A tryptophan marks the binding site on the ester cyclase from Chryseobacterium viscerum. It sits on a strand, near a stretch of methionine, valine and aromatic side chains with charged residues at its margins.

The target sequence is: MMRRGFPHIEWSNEEMITENDKVAVRFTMKGTHKGTFFGVPATGKPIAVSAMNFYRFYENKIIEEVGQPDLLGLLTQIGAVPAI

The starting design, a 94-residue minibinder, is: MIIEVKLIIPSDLGGDPEEAERYVTAEDFLDFLRSSDTLSEDLRDVEATASREGDDTEITLTFDVDEELSDAELRARIIEVLQALRFFVRYFLS

Predicted structure:
């Protein structure tokens, strides 16, 4: 559960690109690895993980959303996988 | 102007639908929003409701924004609200 590992996660939108009914967003999630996450005990390490999402609008409503956080980057930062 | 953002939480997101409903209420989400710096300060009259839609839960959030916002600025505000909803749901319910 993400909350146990990162109880005070924050995010910020770095860039938004708009074209007609579409918006692409690049954002960063930040936190501190304070508990077990994906089987990795707390390391106390700070993390900054990028994500990119795509949104499609119809009027003022989002009708499509695609994207995921960079889980590999997160696991690398907490030492669960080797850095490249 | 009044803007409405909706999010459908699938019944299998946290496993048990009844347990998911217990953990996702409008007041829980509003408390989350008020305790964080995740939304722009120019969002006014933030309201939220949660309802059952078959096996799914629908969270509806409404807020008032400055009518002078451009389309891009309005869309950015809507995305910010959706991000907050998804973050709350994904990280607090699973």
């Amino acid at each position: 559960m993400m909350r146990r590992g990162f109880p005070h996660i924050e995010w910020s939108n770095e860039e938004m690109i708009t074209e007609n009914d579409k918006v692409a967003v690049r954002f960063t999630m930040k936190g501190t690895h304070k508990g077990t996450f994906f089987g990795v005990p707390a390391t106390g390490k700070p993390i900054a993980v990028s994500a990119m999402n795509f949104y499609r609008f119809y009027e003022n409503k989002i009708i499509e959303e695609v994207g995921q956080p960079d889980l590999l980057g997160l696991l690398t930062q907490i030492g669960a996988v080797p850095a490249i | 102007m009044i803007i409405e953002v909706k999010l459908i939480i699938p019944s299998d997101l946290g496993g048990d639908p009844e347990e998911a409903e217990r953990y996702v209420t409008a007041e829980d989400f509003l408390d989350f929003l008020r305790s964080s710096d995740t939304l722009s300060e120019d969002l006014r009259d933030v309201e939220a409701t949660a309802s059952r839609e078959g096996d799914d839960t629908e969270i509806t959030l409404t807020f008032d924004v400055d009518e002078e916002l451009s389309d891009a600025e309005l869309r950015a505000r809507i995305i910010e609200v959706l991000q907050a909803l998804r973050f709350f749901v994904r990280y607090f319910l699973s």

All structures and binding outcomes here are computed by a model, and none is measured. Substitutions always refer to the binder, and each mutant is made from and compared with the working design, the best so far.

At the outset, the target's W11 is met by the binder's T38, Q83, A84 and F87. The last three belong to helix 3, which supplies most of the interface and also covers the target's M16, V23, Y55, F57 and I62.

The first mutant is I78T/S94Y. I78, on helix 3, packs against the target's F57, N60 and I62, while the terminal S94 grazes its M1. The mutant is inferior by the score. It cannot be placed on the target with confidence. A smaller, polar threonine may cover F57 and I62 poorly, although the tyrosine could also be responsible.

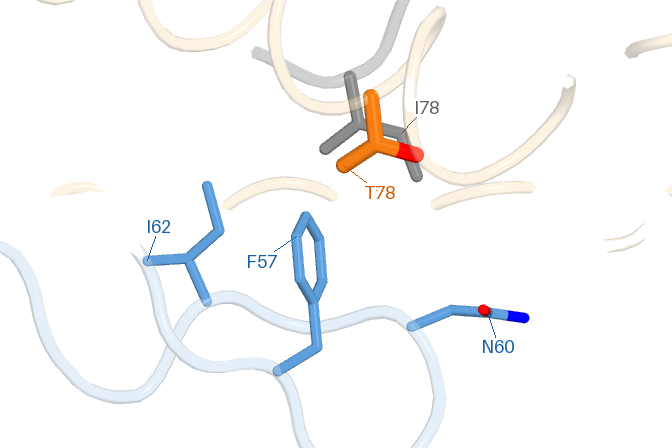
I78T beside target F57, N60 and I62, with the old side chain gray, the new one orange and target residues blue. In every panel, a dashed line is a polar contact in that particular model; only those that persist from model to model count as bonds in the text.

I79L/F92E alters two helix 3 residues: I79, lodged among the target's M16, V23, V25, Y55 and F57, and F92, which rests on its R3. By the score, the pair is inferior. Again no reliable binding mode emerges. Leucine branches farther from the backbone than isoleucine and may fit this patch badly, but its effect cannot be separated from the loss of the aromatic ring.

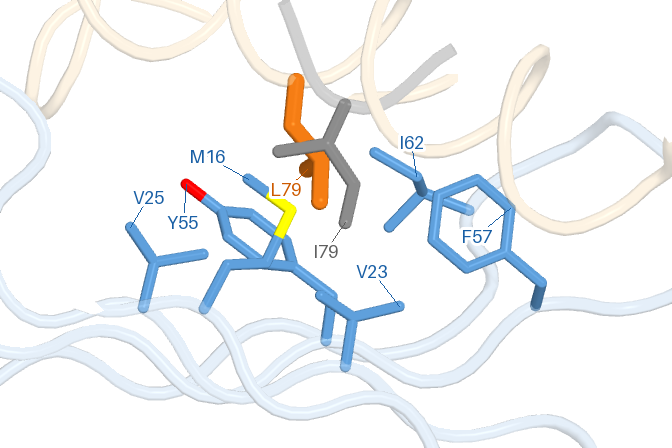
I79L among target M16, V23, V25, Y55, F57 and I62.

R75M/A76I/I79V reworks the early part of helix 3. R75 hydrogen-bonds to the backbone of the target's N20 and lies against F57, A76 touches M16, and I79 occupies the hydrophobic patch. This mutant is far superior by the score and becomes the working design. M75 packs against the target's T18, D21, V23 and F57, I76 reaches both M16 and T18, and V79 keeps its predecessor's partners except V25. Elsewhere, binder E4 pairs with target K61, A72 meets T18 and E80 meets M16, while Y91 leaves M2 and F92 leaves R3. Broader nonpolar coverage probably outweighs the lost hydrogen bond, though no single substitution can claim the gain.

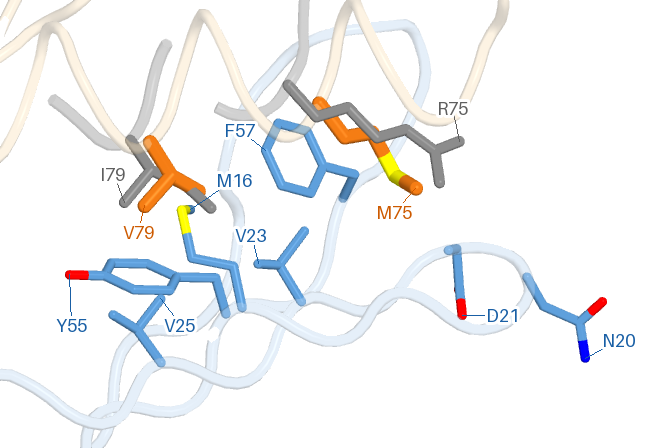
I79V and R75M with target M16, N20, D21, V23, V25, Y55 and F57.

In S36K, the residue replaced is a helix 2 serine that only brushes the target's W11. The score rates the mutant superior, and it is carried forward. K36 forms a salt bridge with the target's E10. The likely benefit is a long, positive side chain that reaches a carboxylate the serine leaves unused.

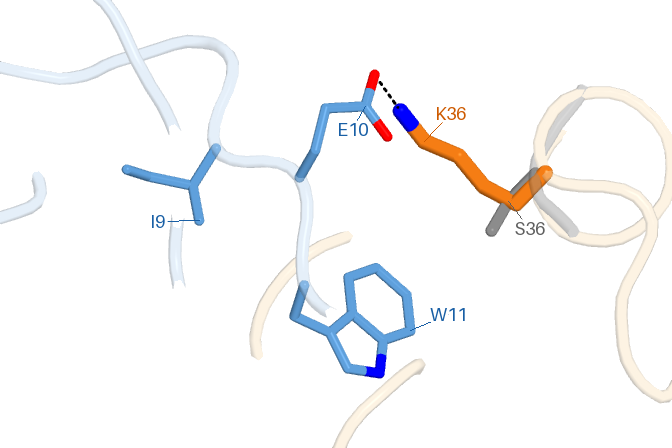
S36K near target I9, E10 and W11.

E4D/A72L/Y91W replaces the strand 1 glutamate paired with the target's K61, along with helix 3 residues that touch its T18 and H8, respectively. The result is far inferior by the score. The model finds no convincing arrangement for the complex. Aspartate may be too short for the salt bridge, or either larger side chain may crowd its neighbors.

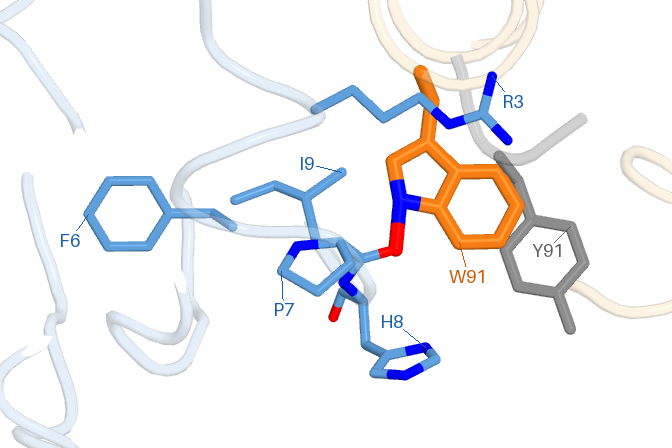
Y91W near target R3, F6, P7, H8 and I9.

E67R reverses the charge of a loop residue that has no lasting contact with the target. The mutant is inferior by the score. R67 makes no lasting contact either, and the one addition is binder L82 against target Y55. The contacts do not explain this outcome.

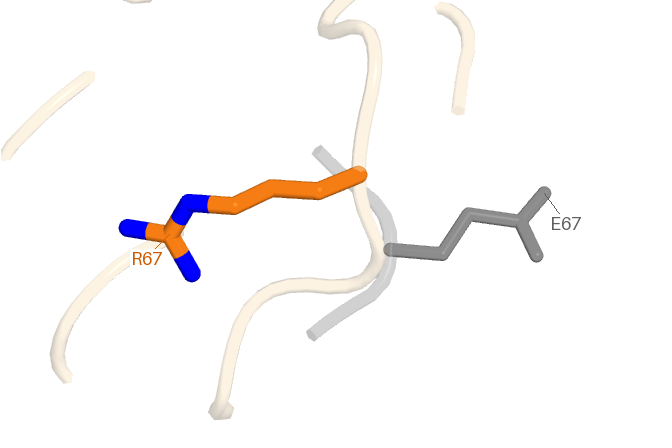
E67R, with the old binder laid onto the new pose and no target residue close enough to draw.

E4W/K36H/M75D changes the partners of the target's K61 and E10, together with the methionine spread over its T18, D21, V23 and F57. By the score, this combination is far inferior. Its position on the target is uncertain, and each substitution is suspect. Tryptophan cannot form a salt bridge, histidine is mostly neutral, and aspartate would bring a negative charge to nonpolar surface beside the target's own D21.

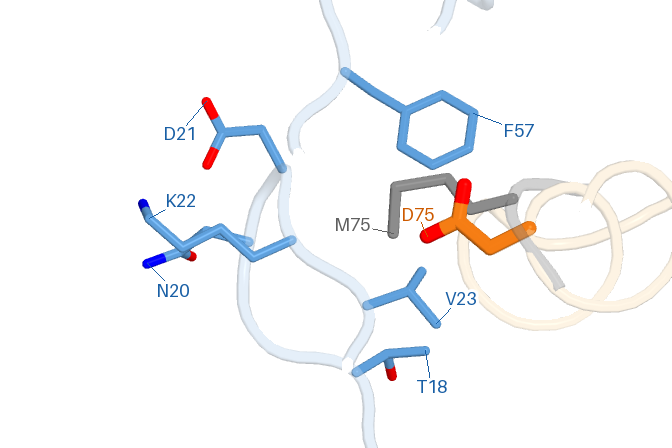
M75D, laid onto the earlier design's pose, with target T18, N20, D21, K22, V23 and F57.

L13E/R90D replaces a loop leucine with no steady partner and a helix 3 arginine lying against the target's R3. The mutant proves superior by the score and takes over as the working design. D90 keeps the packing against R3 and adds a salt bridge, while binder E13 makes a backbone hydrogen bond with the same arginine. Binder D12 gains a backbone hydrogen bond with target R4, and S94 settles against P7. Exchanging like charges for opposite ones plausibly helps at this basic end of the target, but neither substitution is tested alone.

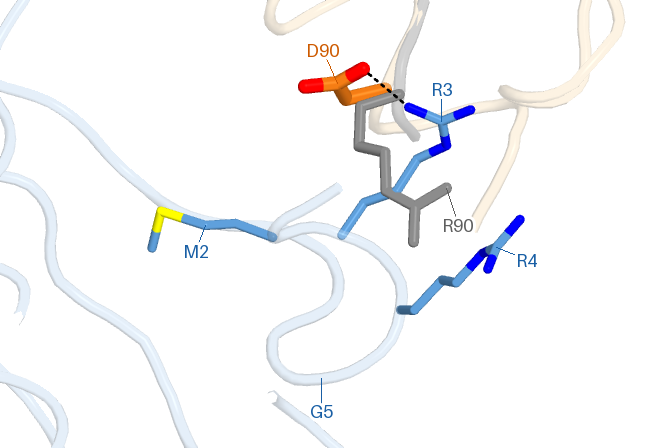
R90D with target M2, R3, R4 and G5.

A72K/I78Q acts on two helix 3 residues, the alanine against the target's T18 and the isoleucine against its F57, N60 and I62. The score finds it far inferior. K72 scarcely reaches T18, and Q78 keeps F57 and hydrogen-bonds to the N60 backbone but leaves I62. Although L82 gains Y55, the binder's D12, M75 and S94 lose R4, T18 and P7, respectively. The new hydrogen bond seems poor compensation for the lost packing.

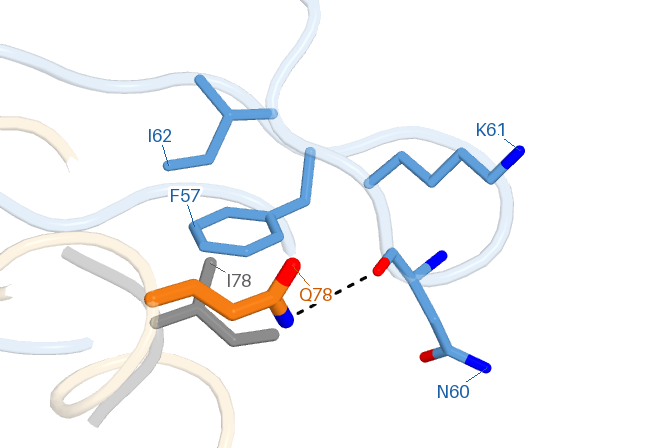
I78Q beside target F57, N60, K61 and I62.

In F32N/I76L, the old residues are a helix 2 phenylalanine that packs against the target's W11 and the isoleucine over its M16 and T18. This mutant is far inferior by the score. N32 has no stable contact, whereas L76 keeps both partners and adds V23. Removing an aromatic neighbor of W11 is the more obvious cost, though leucine may contribute despite its extra contact.

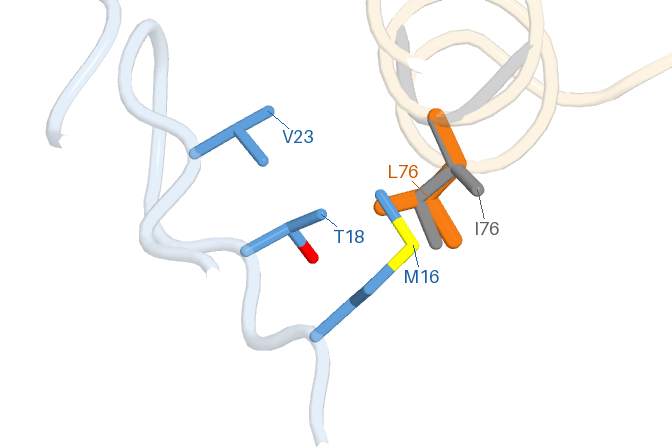
I76L with target M16, T18 and V23.

L61V/E67R/L74R combines changes at two residues with no steady target contact, in strand 3 and a loop, with one at a helix 3 leucine that skims the target's N60. The outcome by the score is far inferior. V61 and R67 still lack steady partners, R74 hydrogen-bonds to N60, and binder T38 meets W11. However, binder E4 loses K61, D12 loses R4 and I78 loses N60. These losses may matter, and E67R is already unfavorable alone in an earlier design.

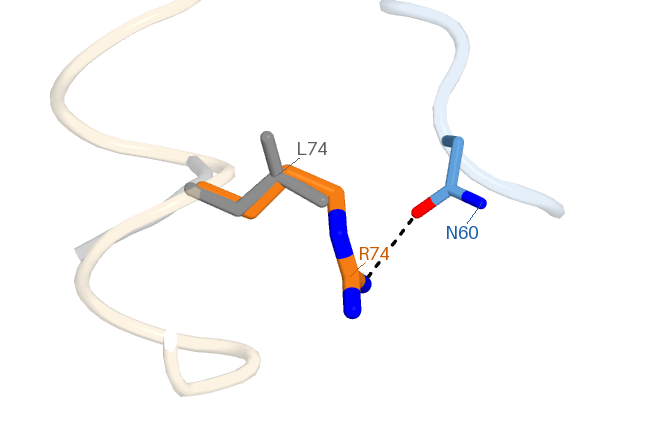
L74R beside target N60.

K36D/L82I starts from a lysine that by now only grazes the target's E10 and a helix 3 leucine against its I62. It is far inferior by the score. D36 holds no contact, while I82 still packs against I62. Aspartate may be repelled by E10, consistent with the earlier gain from lysine, and the β-branched isoleucine may suit the helix less well.

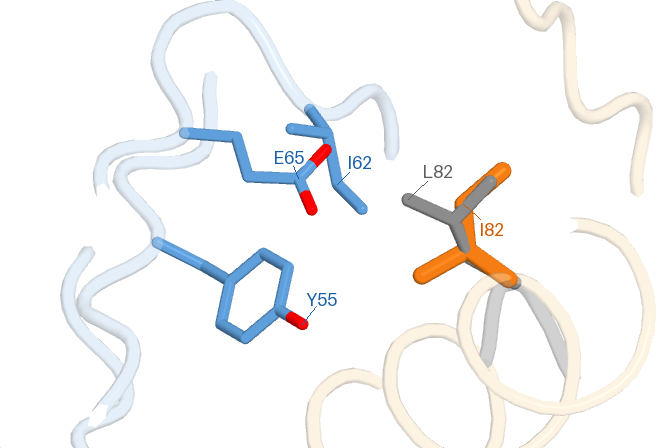
L82I near target Y55, I62 and E65.

F32W/E80V replaces the phenylalanine on the target's W11 and the helix 3 glutamate on its M16. By the score, the mutant is far inferior. Both new side chains keep those partners, and only the contact of binder S94 with target P7 disappears. So small a change in contacts leaves the size of the drop unexplained.

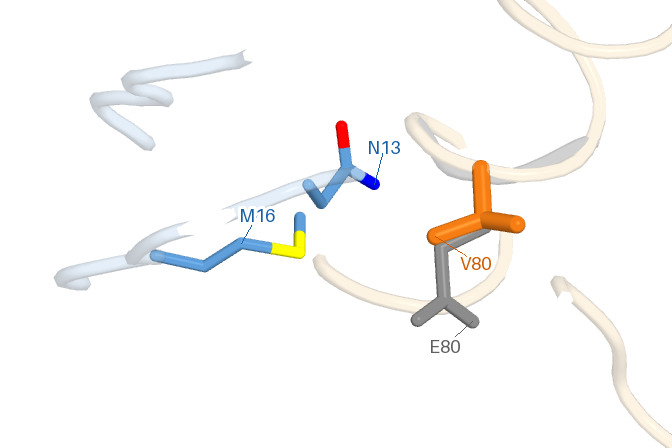
E80V near target N13 and M16.

E80P/Q83E changes that same glutamate and the helix 3 glutamine that hydrogen-bonds to the target's N13. The score judges this pair far inferior. No trustworthy complex is obtained. Proline lacks a backbone amide hydrogen and probably disturbs the main binding helix, while glutamate would put a charge close to nonpolar surface.

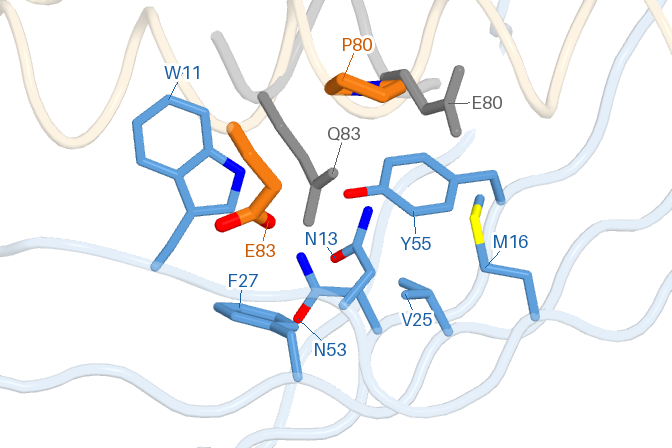
Q83E and E80P, laid onto the earlier design's pose, with target W11, N13, M16, V25, F27, N53 and Y55.

L74R/I78Q/L82V runs along one side of helix 3, where L74 skims the target's N60, I78 covers F57, N60 and I62, and L82 meets I62. The mutant is inferior by the score. R74 packs against N60 and hydrogen-bonds to it, Q78 bonds to its backbone and keeps F57, and V82 keeps I62. Binder K36 gains packing with E10, M75 trades T18 for K22, and D12 loses R4. Once more, polar bonds to N60 appear not to make up for thinner hydrophobic coverage.

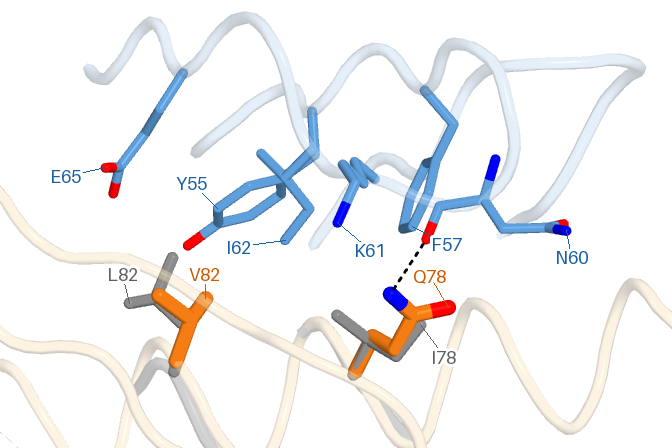
I78Q and L82V with target Y55, F57, N60, K61, I62 and E65.

I3T/E4H/Q83H involves two strand 1 residues, one brushing the target's N60 and the other paired with its K61, plus the glutamine bonded to its N13. By the score, it is inferior. T3 still brushes N60, and H4 touches K61 without a salt bridge. H83 packs against W11, N13, V25, F27 and Y55, hydrogen-bonding to N13 and Y55. The binder's L74, L82 and R86 gain N60, Y55 and W11, respectively, but F32 loses W11, I78 loses N60 and L82 loses I62. The lost charge pair and shifted packing may mask any benefit from H83.

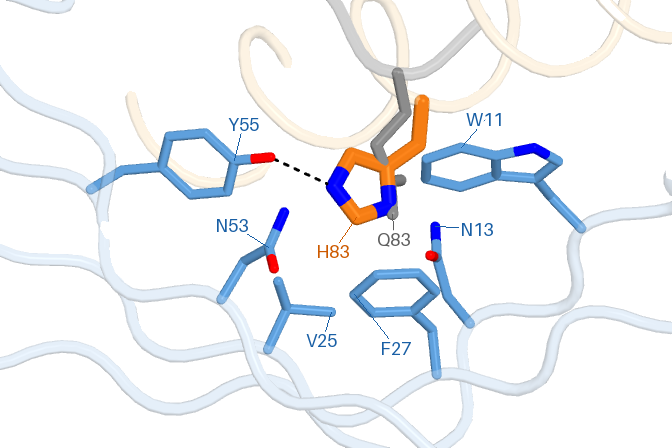
Q83H among target W11, N13, V25, F27, N53 and Y55.

E80F/A84R/Y91L replaces helix 3 residues that rest on the target's M16, W11 and H8, respectively. This mutant is far inferior by the score. F80 and R84 keep no steady contacts, and L91 hardly reaches H8. Binder L74 gains N60, F87 gains E10 and D90 bonds to the H8 backbone, but L82 leaves I62 and both F32 and F87 leave W11. Arginine may be too large for the alanine's place, loosening the packing around the tryptophan.

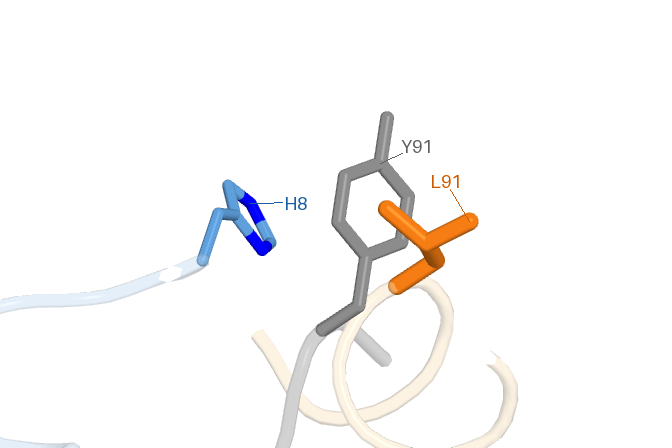
Y91L beside target H8.

The best design overall therefore carries L13E/S36K/R75M/A76I/I79V/R90D. It is far superior to the start by the score, and its interface is predicted with confidence.

Its sequence is: MIIEVKLIIPSDEGGDPEEAERYVTAEDFLDFLRSKDTLSEDLRDVEATASREGDDTEITLTFDVDEELSDAELMIRIVEVLQALRFFVDYFLS

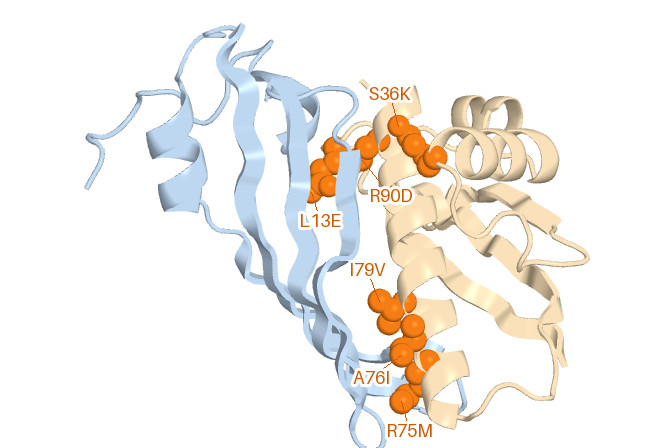
The final complex, with the target pale blue, the binder pale orange and side chains that differ from the start shown as orange spheres.

The predictions favor a binder whose main helix lays nonpolar side chains across the target's strands. M75, I76 and V79 cover the target's M16, T18, V23, Y55 and F57, with a small A72 alongside, while I78 and L82 cover I62. The target's W11 is best served here by the binder's aromatic F32 and F87 and small A84, with Q83 bonding to the nearby N13.

At the margins, the favored charges complement the target: binder D90 for R3, E4 for K61 and R86 for E65. Lysine at 36 also helps, although its salt bridge to the target's E10 does not persist in the final model. The binder's loop residues D12 and E13 add backbone hydrogen bonds with the target's R4 and R3.

The predictions argue against arginine at binder position 67. More tentatively, since these changes occur only in combinations, they disfavor polar replacements for F32 and I78, acids at 36 and 75, bulk at 72 and 84, proline within helix 3, and giving up E4. Extra hydrogen bonds to the target's N60 bring no net predicted gain in any mutant that makes them.